Mutating a minibinder against a Deinococcus response regulator

The target was a Deinococcus response regulator, a protein with a CheY-like receiver domain and a winged-helix DNA-binding domain.

Target sequence: MAAHRILLVEDNELDIELAQLVFQERGLDGQVAVARDGQEALDYLRRRGVFESRPEGHPALVLLDLNMPRVSGFQVLSSVKNDPDLRHVPIVVFSTSKVDRTACEELGADDYVPKPSSFEAFLSTMQDLTNTWLDHLSA

Starting binder: SISFEELERRVTALPPDKQRRLQQILWDAGLHDALRLVVLFLRAKRDPGYDLRRVAAEVDSAETREIVARAIRRVQ

Co-folded model of the target and the binder:
Amino acid sequence: MAAHRILLVEDNELDIELAQLVFQERGLDGQVAVARDGQEALDYLRRRGVFESRPEGHPALVLLDLNMPRVSGFQVLSSVKNDPDLRHVPIVVFSTSKVDRTACEELGADDYVPKPSSFEAFLSTMQDLTNTWLDHLSA
Amino acid sequence: SISFEELERRVTALPPDKQRRLQQILWDAGLHDALRLVVLFLRAKRDPGYDLRRVAAEVDSAETREIVARAIRRVQ
Repeated sequence: MAAHRILLVEDNELDIELAQLVFQERGLDGQVAVARDGQEALDYLRRRGVFESRPEGHPALVLLDLNMPRVSGFQVLSSVKNDPDLRHVPIVVFSTSKVDRTACEELGADDYVPKPSSFEAFLSTMQDLTNTWLDHLSA
Repeated sequence: SISFEELERRVTALPPDKQRRLQQILWDAGLHDALRLVVLFLRAKRDPGYDLRRVAAEVDSAETREIVARAIRRVQ
């Protein structure tokens, strides 16, 4: 009954599907939740709305894309890192190179990882994130 | 034209290195709907409860299936 290990905050369906395939290949079947905007991400973390009945606990990693149609990605980062109950949850910003790394670090992001433009780099980055932030992938 | 079910069989029957090359070809060509269809086939293979038809409805078409079928021939 563990909470999801990863919260993927992303609105691009191709990126979601590719990330999910990589996570599945790494043994994380059923351990990834998807939030398609910032409000869904906050509702997940705070167990509100459609996530009210989800198991207690926090993900081991929030993977946050700031390149969404709304400005809510920066609000998610700020809201989480200013909340005493959530600020320990690791947030890695995973977004296009348009995002200011320094601004993300100042808001408390635990890392900033630019989305690669090549397919092989995208896959290896997803794999490396699981290695860096998750202790053990077999379940 | 190739059916959805036959295309799914061909994609999932490819060895893993060719499944990855198929994805690479479609990514490099910017053929995002075709790439999504391939990825959905591969995800559904590992999850029997996955409602593949419902999820794939946005991207499935005779044209998309033909694009994937041609890309399969390039990796074989």

Every structure and binding outcome described here was predicted by computer, and none was measured.

The first mutant, L35R, likely made the binder far looser than the starting design, our first incumbent. Binder L35, in helix 3, had rested against target L14, and with arginine there no reliable complex emerged. A charged side chain was probably a poor partner for that greasy leucine.

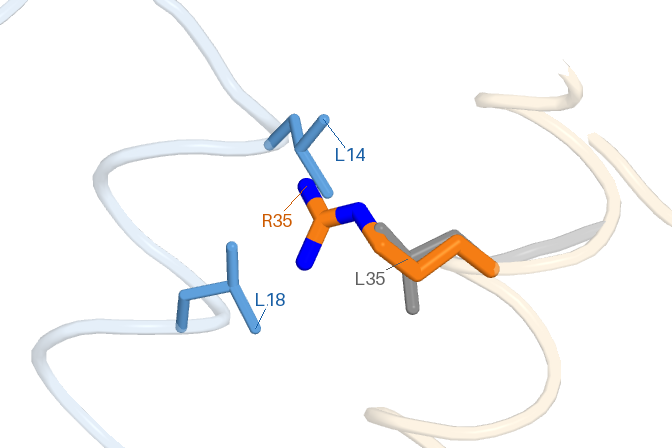
L35R laid onto the incumbent's pose near target L14 and L18, with the old side chain gray, the new one orange and target residues blue. In every panel, a dashed line is a polar contact in that particular model; the description keeps to bonds found in a majority of the models.

Carrying L35Q, the binder was predicted to attach much less firmly. The contact with target L14 again gave way to an uncertain pose. Glutamine is neutral but polar, so avoiding a charge was apparently not enough.

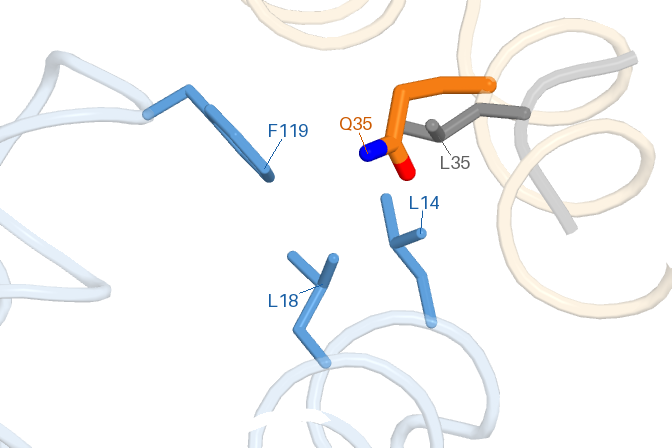
L35Q with target L14, L18 and F119.

Our calculations indicated that R20Y with L40F strongly disfavored complex formation. Binder R20, in helix 2, had lain against target F119 and L123, and binder L40, in helix 3, against target E17. With both made aromatic, the binder could not be placed confidently, and either change could have been responsible.

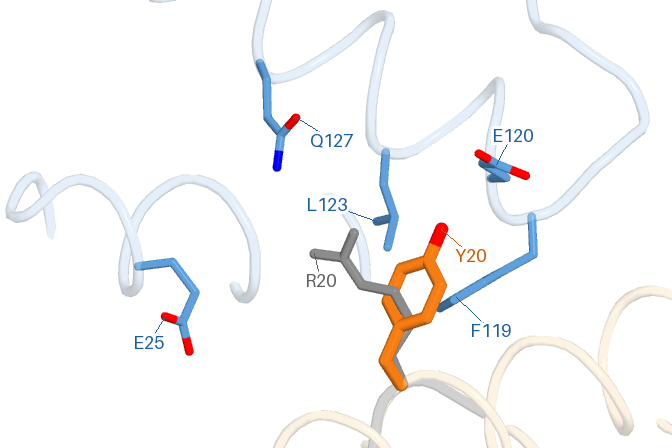
R20Y with nearby target residues, including E25, F119 and L123.

L35I with R46M likely made a far looser binder, with no dependable pose. Isoleucine kept position 35 hydrophobic but moved the branch point toward the backbone, which may have spoiled the fit against target L14. Methionine removed the charge of helix 3's R46, which had touched target Q24. Their effects could not be separated.

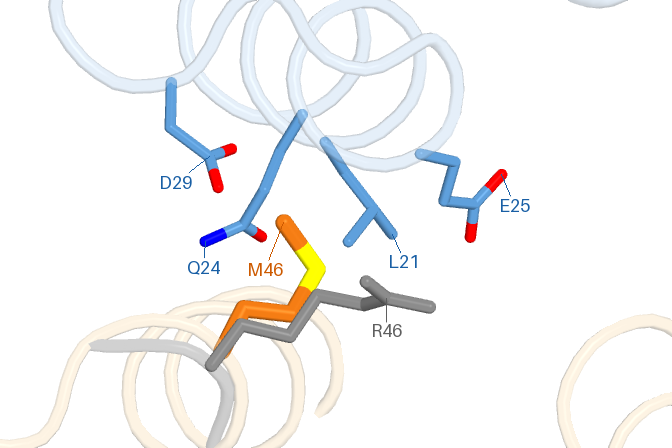
R46M laid onto the incumbent's pose near target L21, Q24, E25 and D29.

With R36S, the binder was expected to hold on much less firmly. Binder R36 had reached from helix 3 to target E13 and L14, and the mutant found no convincing pose. Serine presumably lacked both the length to cover the leucine and the positive charge to complement an acidic neighborhood.

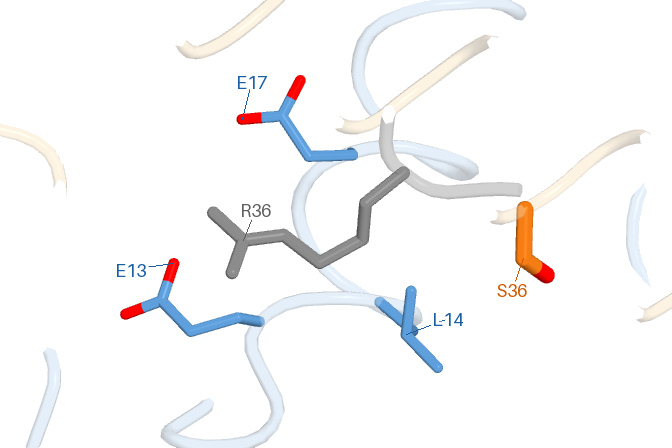
R36S with target E13, L14 and E17.

The calculations indicated that R20E with L35E heavily disfavored the complex, leaving its structure unresolved. Both glutamates replaced binder residues that had touched hydrophobic ones: target F119 and L123 for R20, and target L14 for L35. Adding negative charge against a glutamate-rich surface may have compounded the problem.

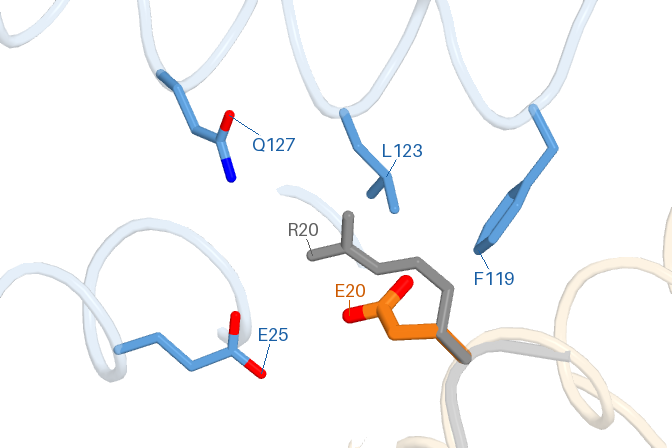
R20E laid onto the incumbent's pose near target E25, F119, L123 and Q127.

Q19S likely made the binder tighter, and this mutant became the incumbent. Neither glutamine nor serine at this helix 2 position touched the target consistently. Farther away, binder R46 gained a salt bridge to target D29. Any benefit was presumably indirect, and the contacts did not reveal how it arose.

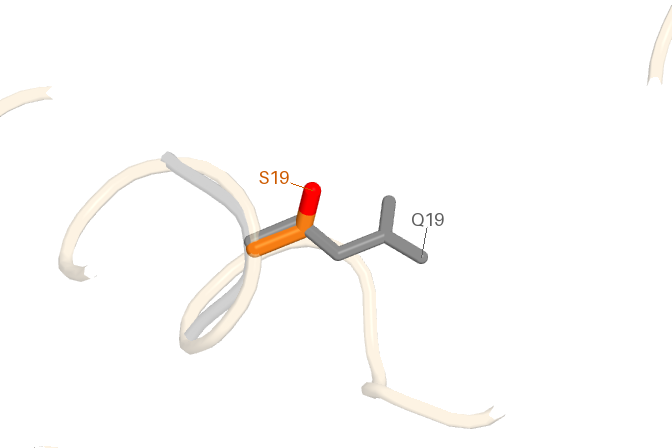
Q19S, with no target residue close enough to draw.

Carrying W27E and H32F, the binder was predicted to attach far less firmly. In the incumbent, helix 2's W27 lay against target L18, S118, F119 and F122 and hydrogen-bonded to the backbone of target S117, while helix 3's H32 touched target L14. The mutant had no trustworthy pose. Trading a broad ring for a small acid seemed the likelier cause, though H32F was not tested alone.

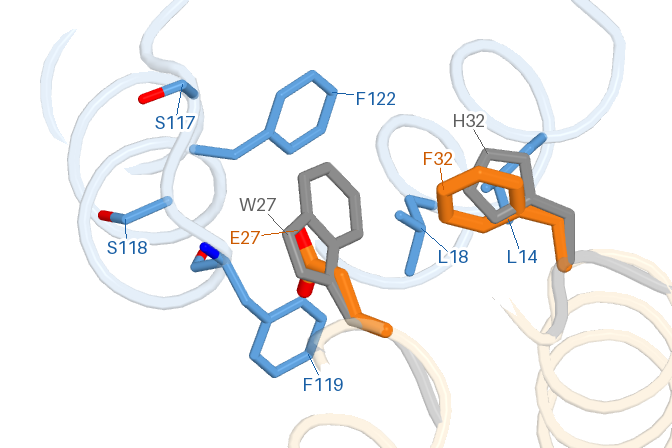
W27E and H32F laid onto the incumbent's pose near target L14, L18, S117, F119 and F122.

Our calculations showed W27K with R36Y strongly disfavoring the complex, and no clear pose survived. Lysine could hardly reproduce the flat surface that binder W27 offered target L18, F119 and F122. Tyrosine could not form the salt bridge that the incumbent's R36 made with target E17. Either loss might have sufficed.

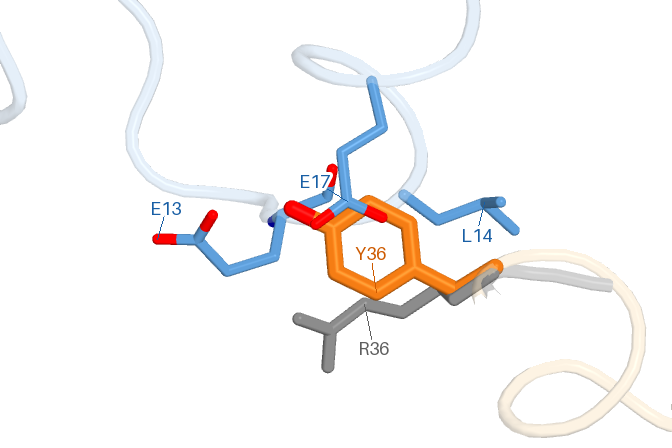
R36Y laid onto the incumbent's pose near target E13, L14 and E17.

Q24R with L42R likely loosened binding greatly. Binder Q24, in helix 2, had touched target F119, and binder L42, in helix 3, had touched target L21. The mutant could not be positioned reliably. Both arginines brought charge to hydrophobic partners, which may have outweighed any attraction to the target's acids.

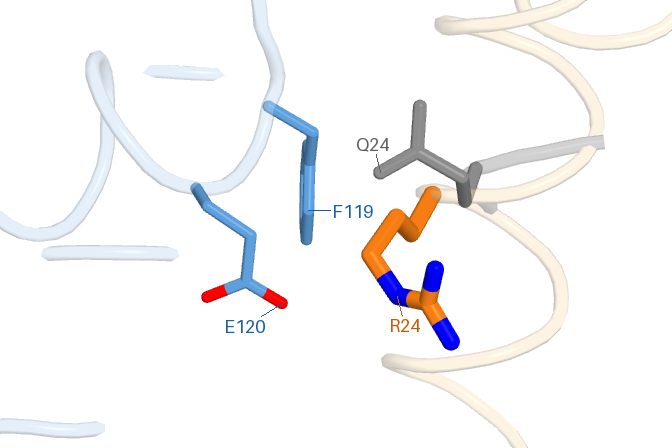
Q24R with target F119 and E120.

With R20Y and R46N, the binder was expected to attach about as firmly as the incumbent, which stayed. Binder R20 had contacted target L123 and formed a salt bridge with target E25; tyrosine gave up the bridge but lay against both F119 and L123. Binder N46 still touched target Q24, without arginine's hydrogen bond to that backbone or its salt bridge to target D29. Binder R43 gained a backbone hydrogen bond with target Q24, perhaps compensating. Tyrosine's acceptance here cast suspicion on L40F in the earlier pairing, although the surrounding sequence differed.

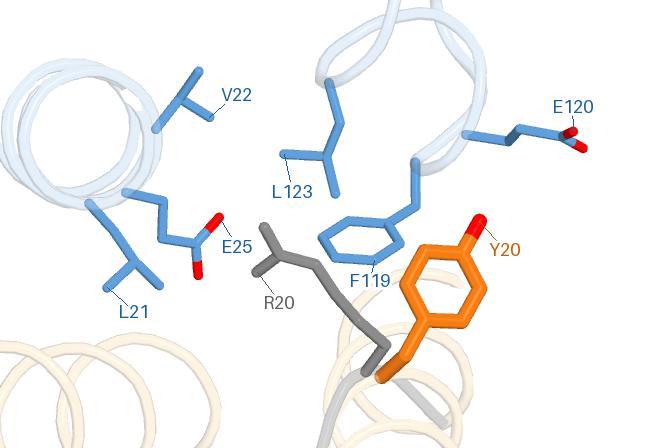
R20Y with nearby target residues, including L21, E25, F119 and L123.

The calculations indicated that H32K with V39T favored complex formation, and both were carried forward in the new incumbent. These helix 3 positions kept their partners: target L14 for K32, and target E17, L18 and L21 for T39. Binder R46 picked up contact with target E25 and lost its bridge to D29. Lysine may have suited the acidic surroundings, while threonine added a hydroxyl to a valine-like shape at a partly polar site. Neither could be credited alone.

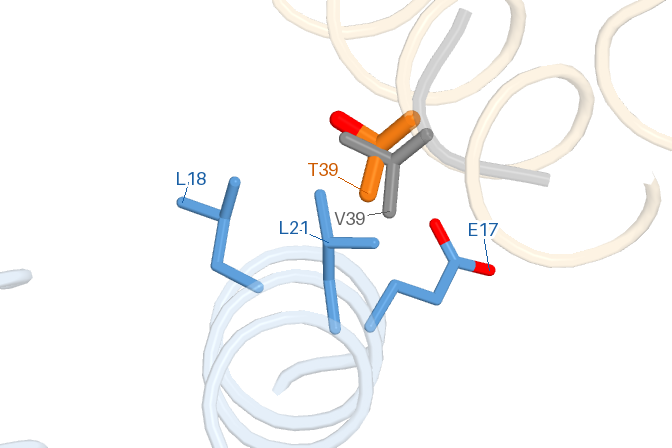
V39T with target E17, L18 and L21.

R10Q with I72V likely made the binder neither tighter nor looser, and the pair was not kept. These positions, in binder helices 1 and 5, made no lasting target contact before or after, which probably explained the indifference.

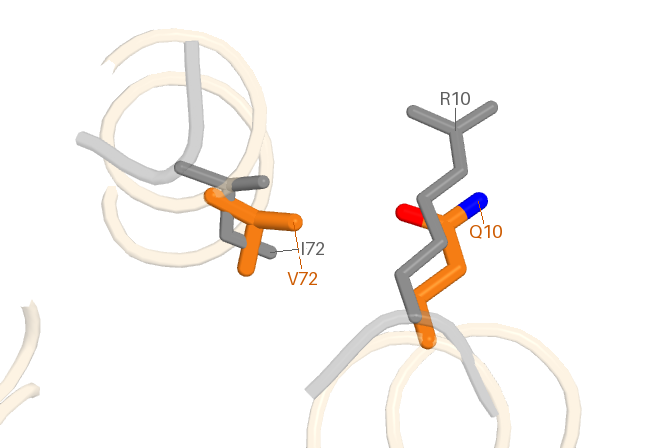
R10Q and I72V, with no target residue close enough to draw.

Carrying L35Y and T39V, the binder was predicted to grip much less firmly. Binder Y35 still met target L14, but V39 retained only E17, losing target L18 and L21. Binder L40 and L42 also came away from target E17 and L21, and new contacts, including a salt bridge from binder R20 to target E120, did not make up for it. Valine had reached both leucines in earlier designs, so the bulky tyrosine may have pried helix 3 away.

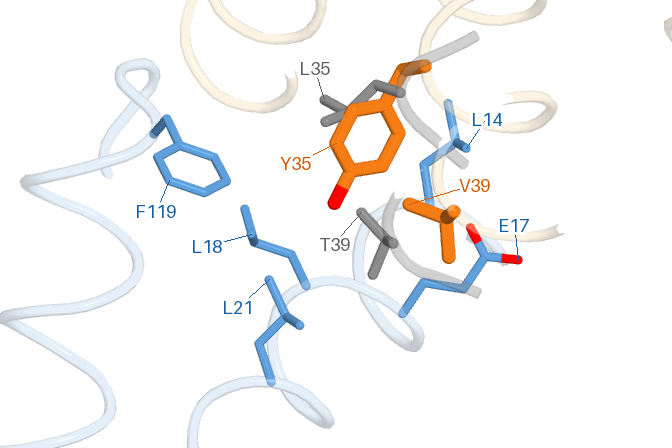
T39V and L35Y with target L14, E17, L18, L21 and F119.

Our calculations indicated that R10Q alone was essentially neutral toward complex formation, so the incumbent remained. Neither side chain engaged the target steadily, and this helix 1 charge appeared dispensable.

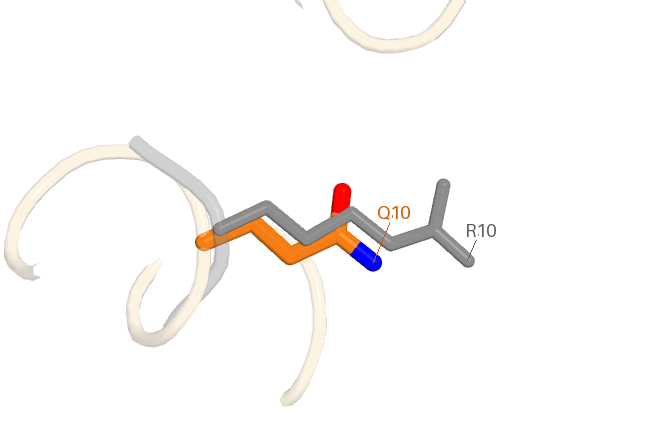
R10Q, with no target residue close enough to draw.

Q24A with R43L likely produced a far looser binder, whose placement was uncertain. Alanine shortened the binder side chain that had met target F119. Leucine replaced helix 3's R43, which had stretched across target E17, Q20, L21 and Q24. That mostly polar patch plausibly preferred arginine, but the two losses were not separable.

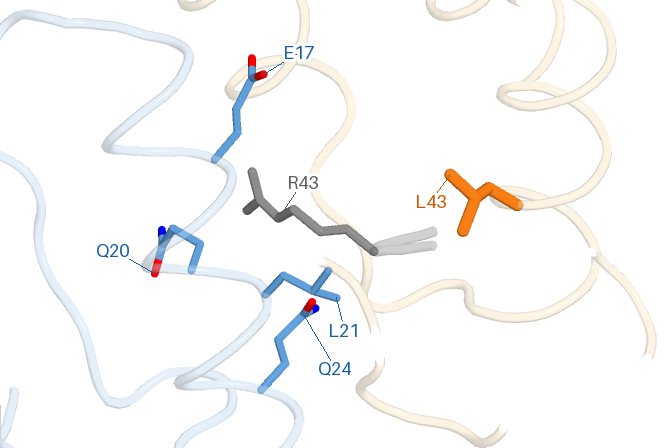
R43L laid onto the incumbent's pose near target E17, Q20, L21 and Q24.

With Q23V and R46Y, the binder was expected to attach much less firmly. Valine preserved the contact between helix 2's position 23 and target F119. Tyrosine only grazed target Q24, where binder R46 had met both Q24 and E25, and binder R43 lost target Q24 too. Binder L35 gained target L18. A rigid ring may have fitted worse than arginine or asparagine, though valine, a poor helix former, could also have contributed.

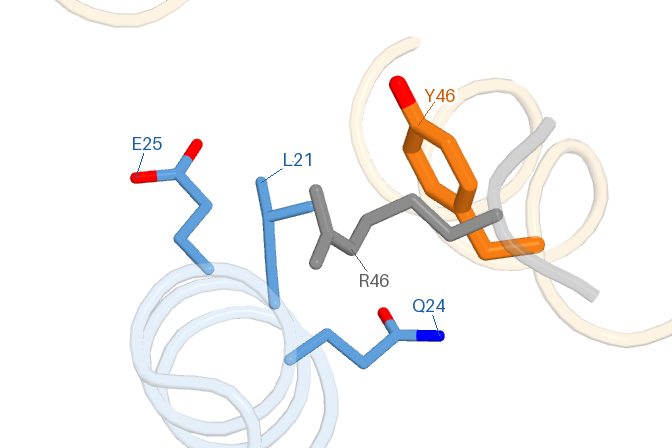
R46Y with target L21, Q24 and E25.

The calculations indicated that R20K disfavored complex formation, though less severely. Binder R20 had bridged to target E25 and lain against F119 and L123; lysine lost the bridge and only brushed the hydrophobic pair. Since tyrosine had been tolerated without that bridge, alongside R46N, the weaker packing may have mattered more.

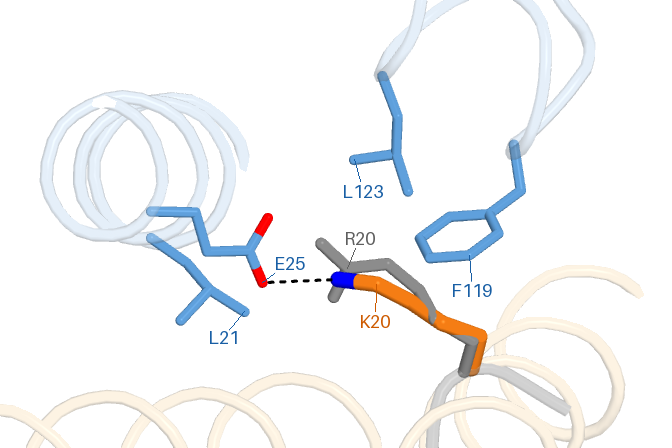
R20K with target L21, E25, F119 and L123.

The best design overall carried Q19S, H32K and V39T. It was predicted to bind far better than the starting design, with a confidently modelled interface.

Final binder: SISFEELERRVTALPPDKSRRLQQILWDAGLKDALRLVTLFLRAKRDPGYDLRRVAAEVDSAETREIVARAIRRVQ

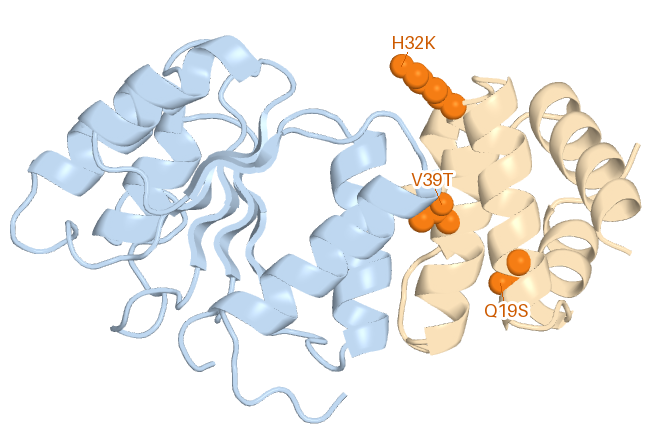
The final complex, with the target pale blue, the binder pale orange and the side chains that differ from the start as orange spheres.

The predictions favored a binder that covered the target's hydrophobic residues with helices 2 and 3 and met the surrounding glutamates with positive charge. On helix 2, that meant tryptophan at 27 against target L18, F119 and F122, glutamines at 23 and 24 beside target F119, and a broad side chain at 20, arginine or possibly tyrosine, over target F119 and L123. Serine was preferred at 19, for reasons the contacts left unclear.

On helix 3, they favored leucine at 35 against target L14, with leucines retained at 40 and 42, and the combination of lysine at 32 and a compact threonine at 39. Arginine at 36 paired with target E17, while arginines at 43 and 46 covered the polar stretch from target E17 to E25.

The clearest things to avoid, by these predictions, were a polar or charged residue at binder position 35, serine at 36 and lysine at 20. Charged replacements for binder W27 or L42, other substitutions for L35, and removal of R43 also scored poorly, though only in double mutants, so those warnings are less certain.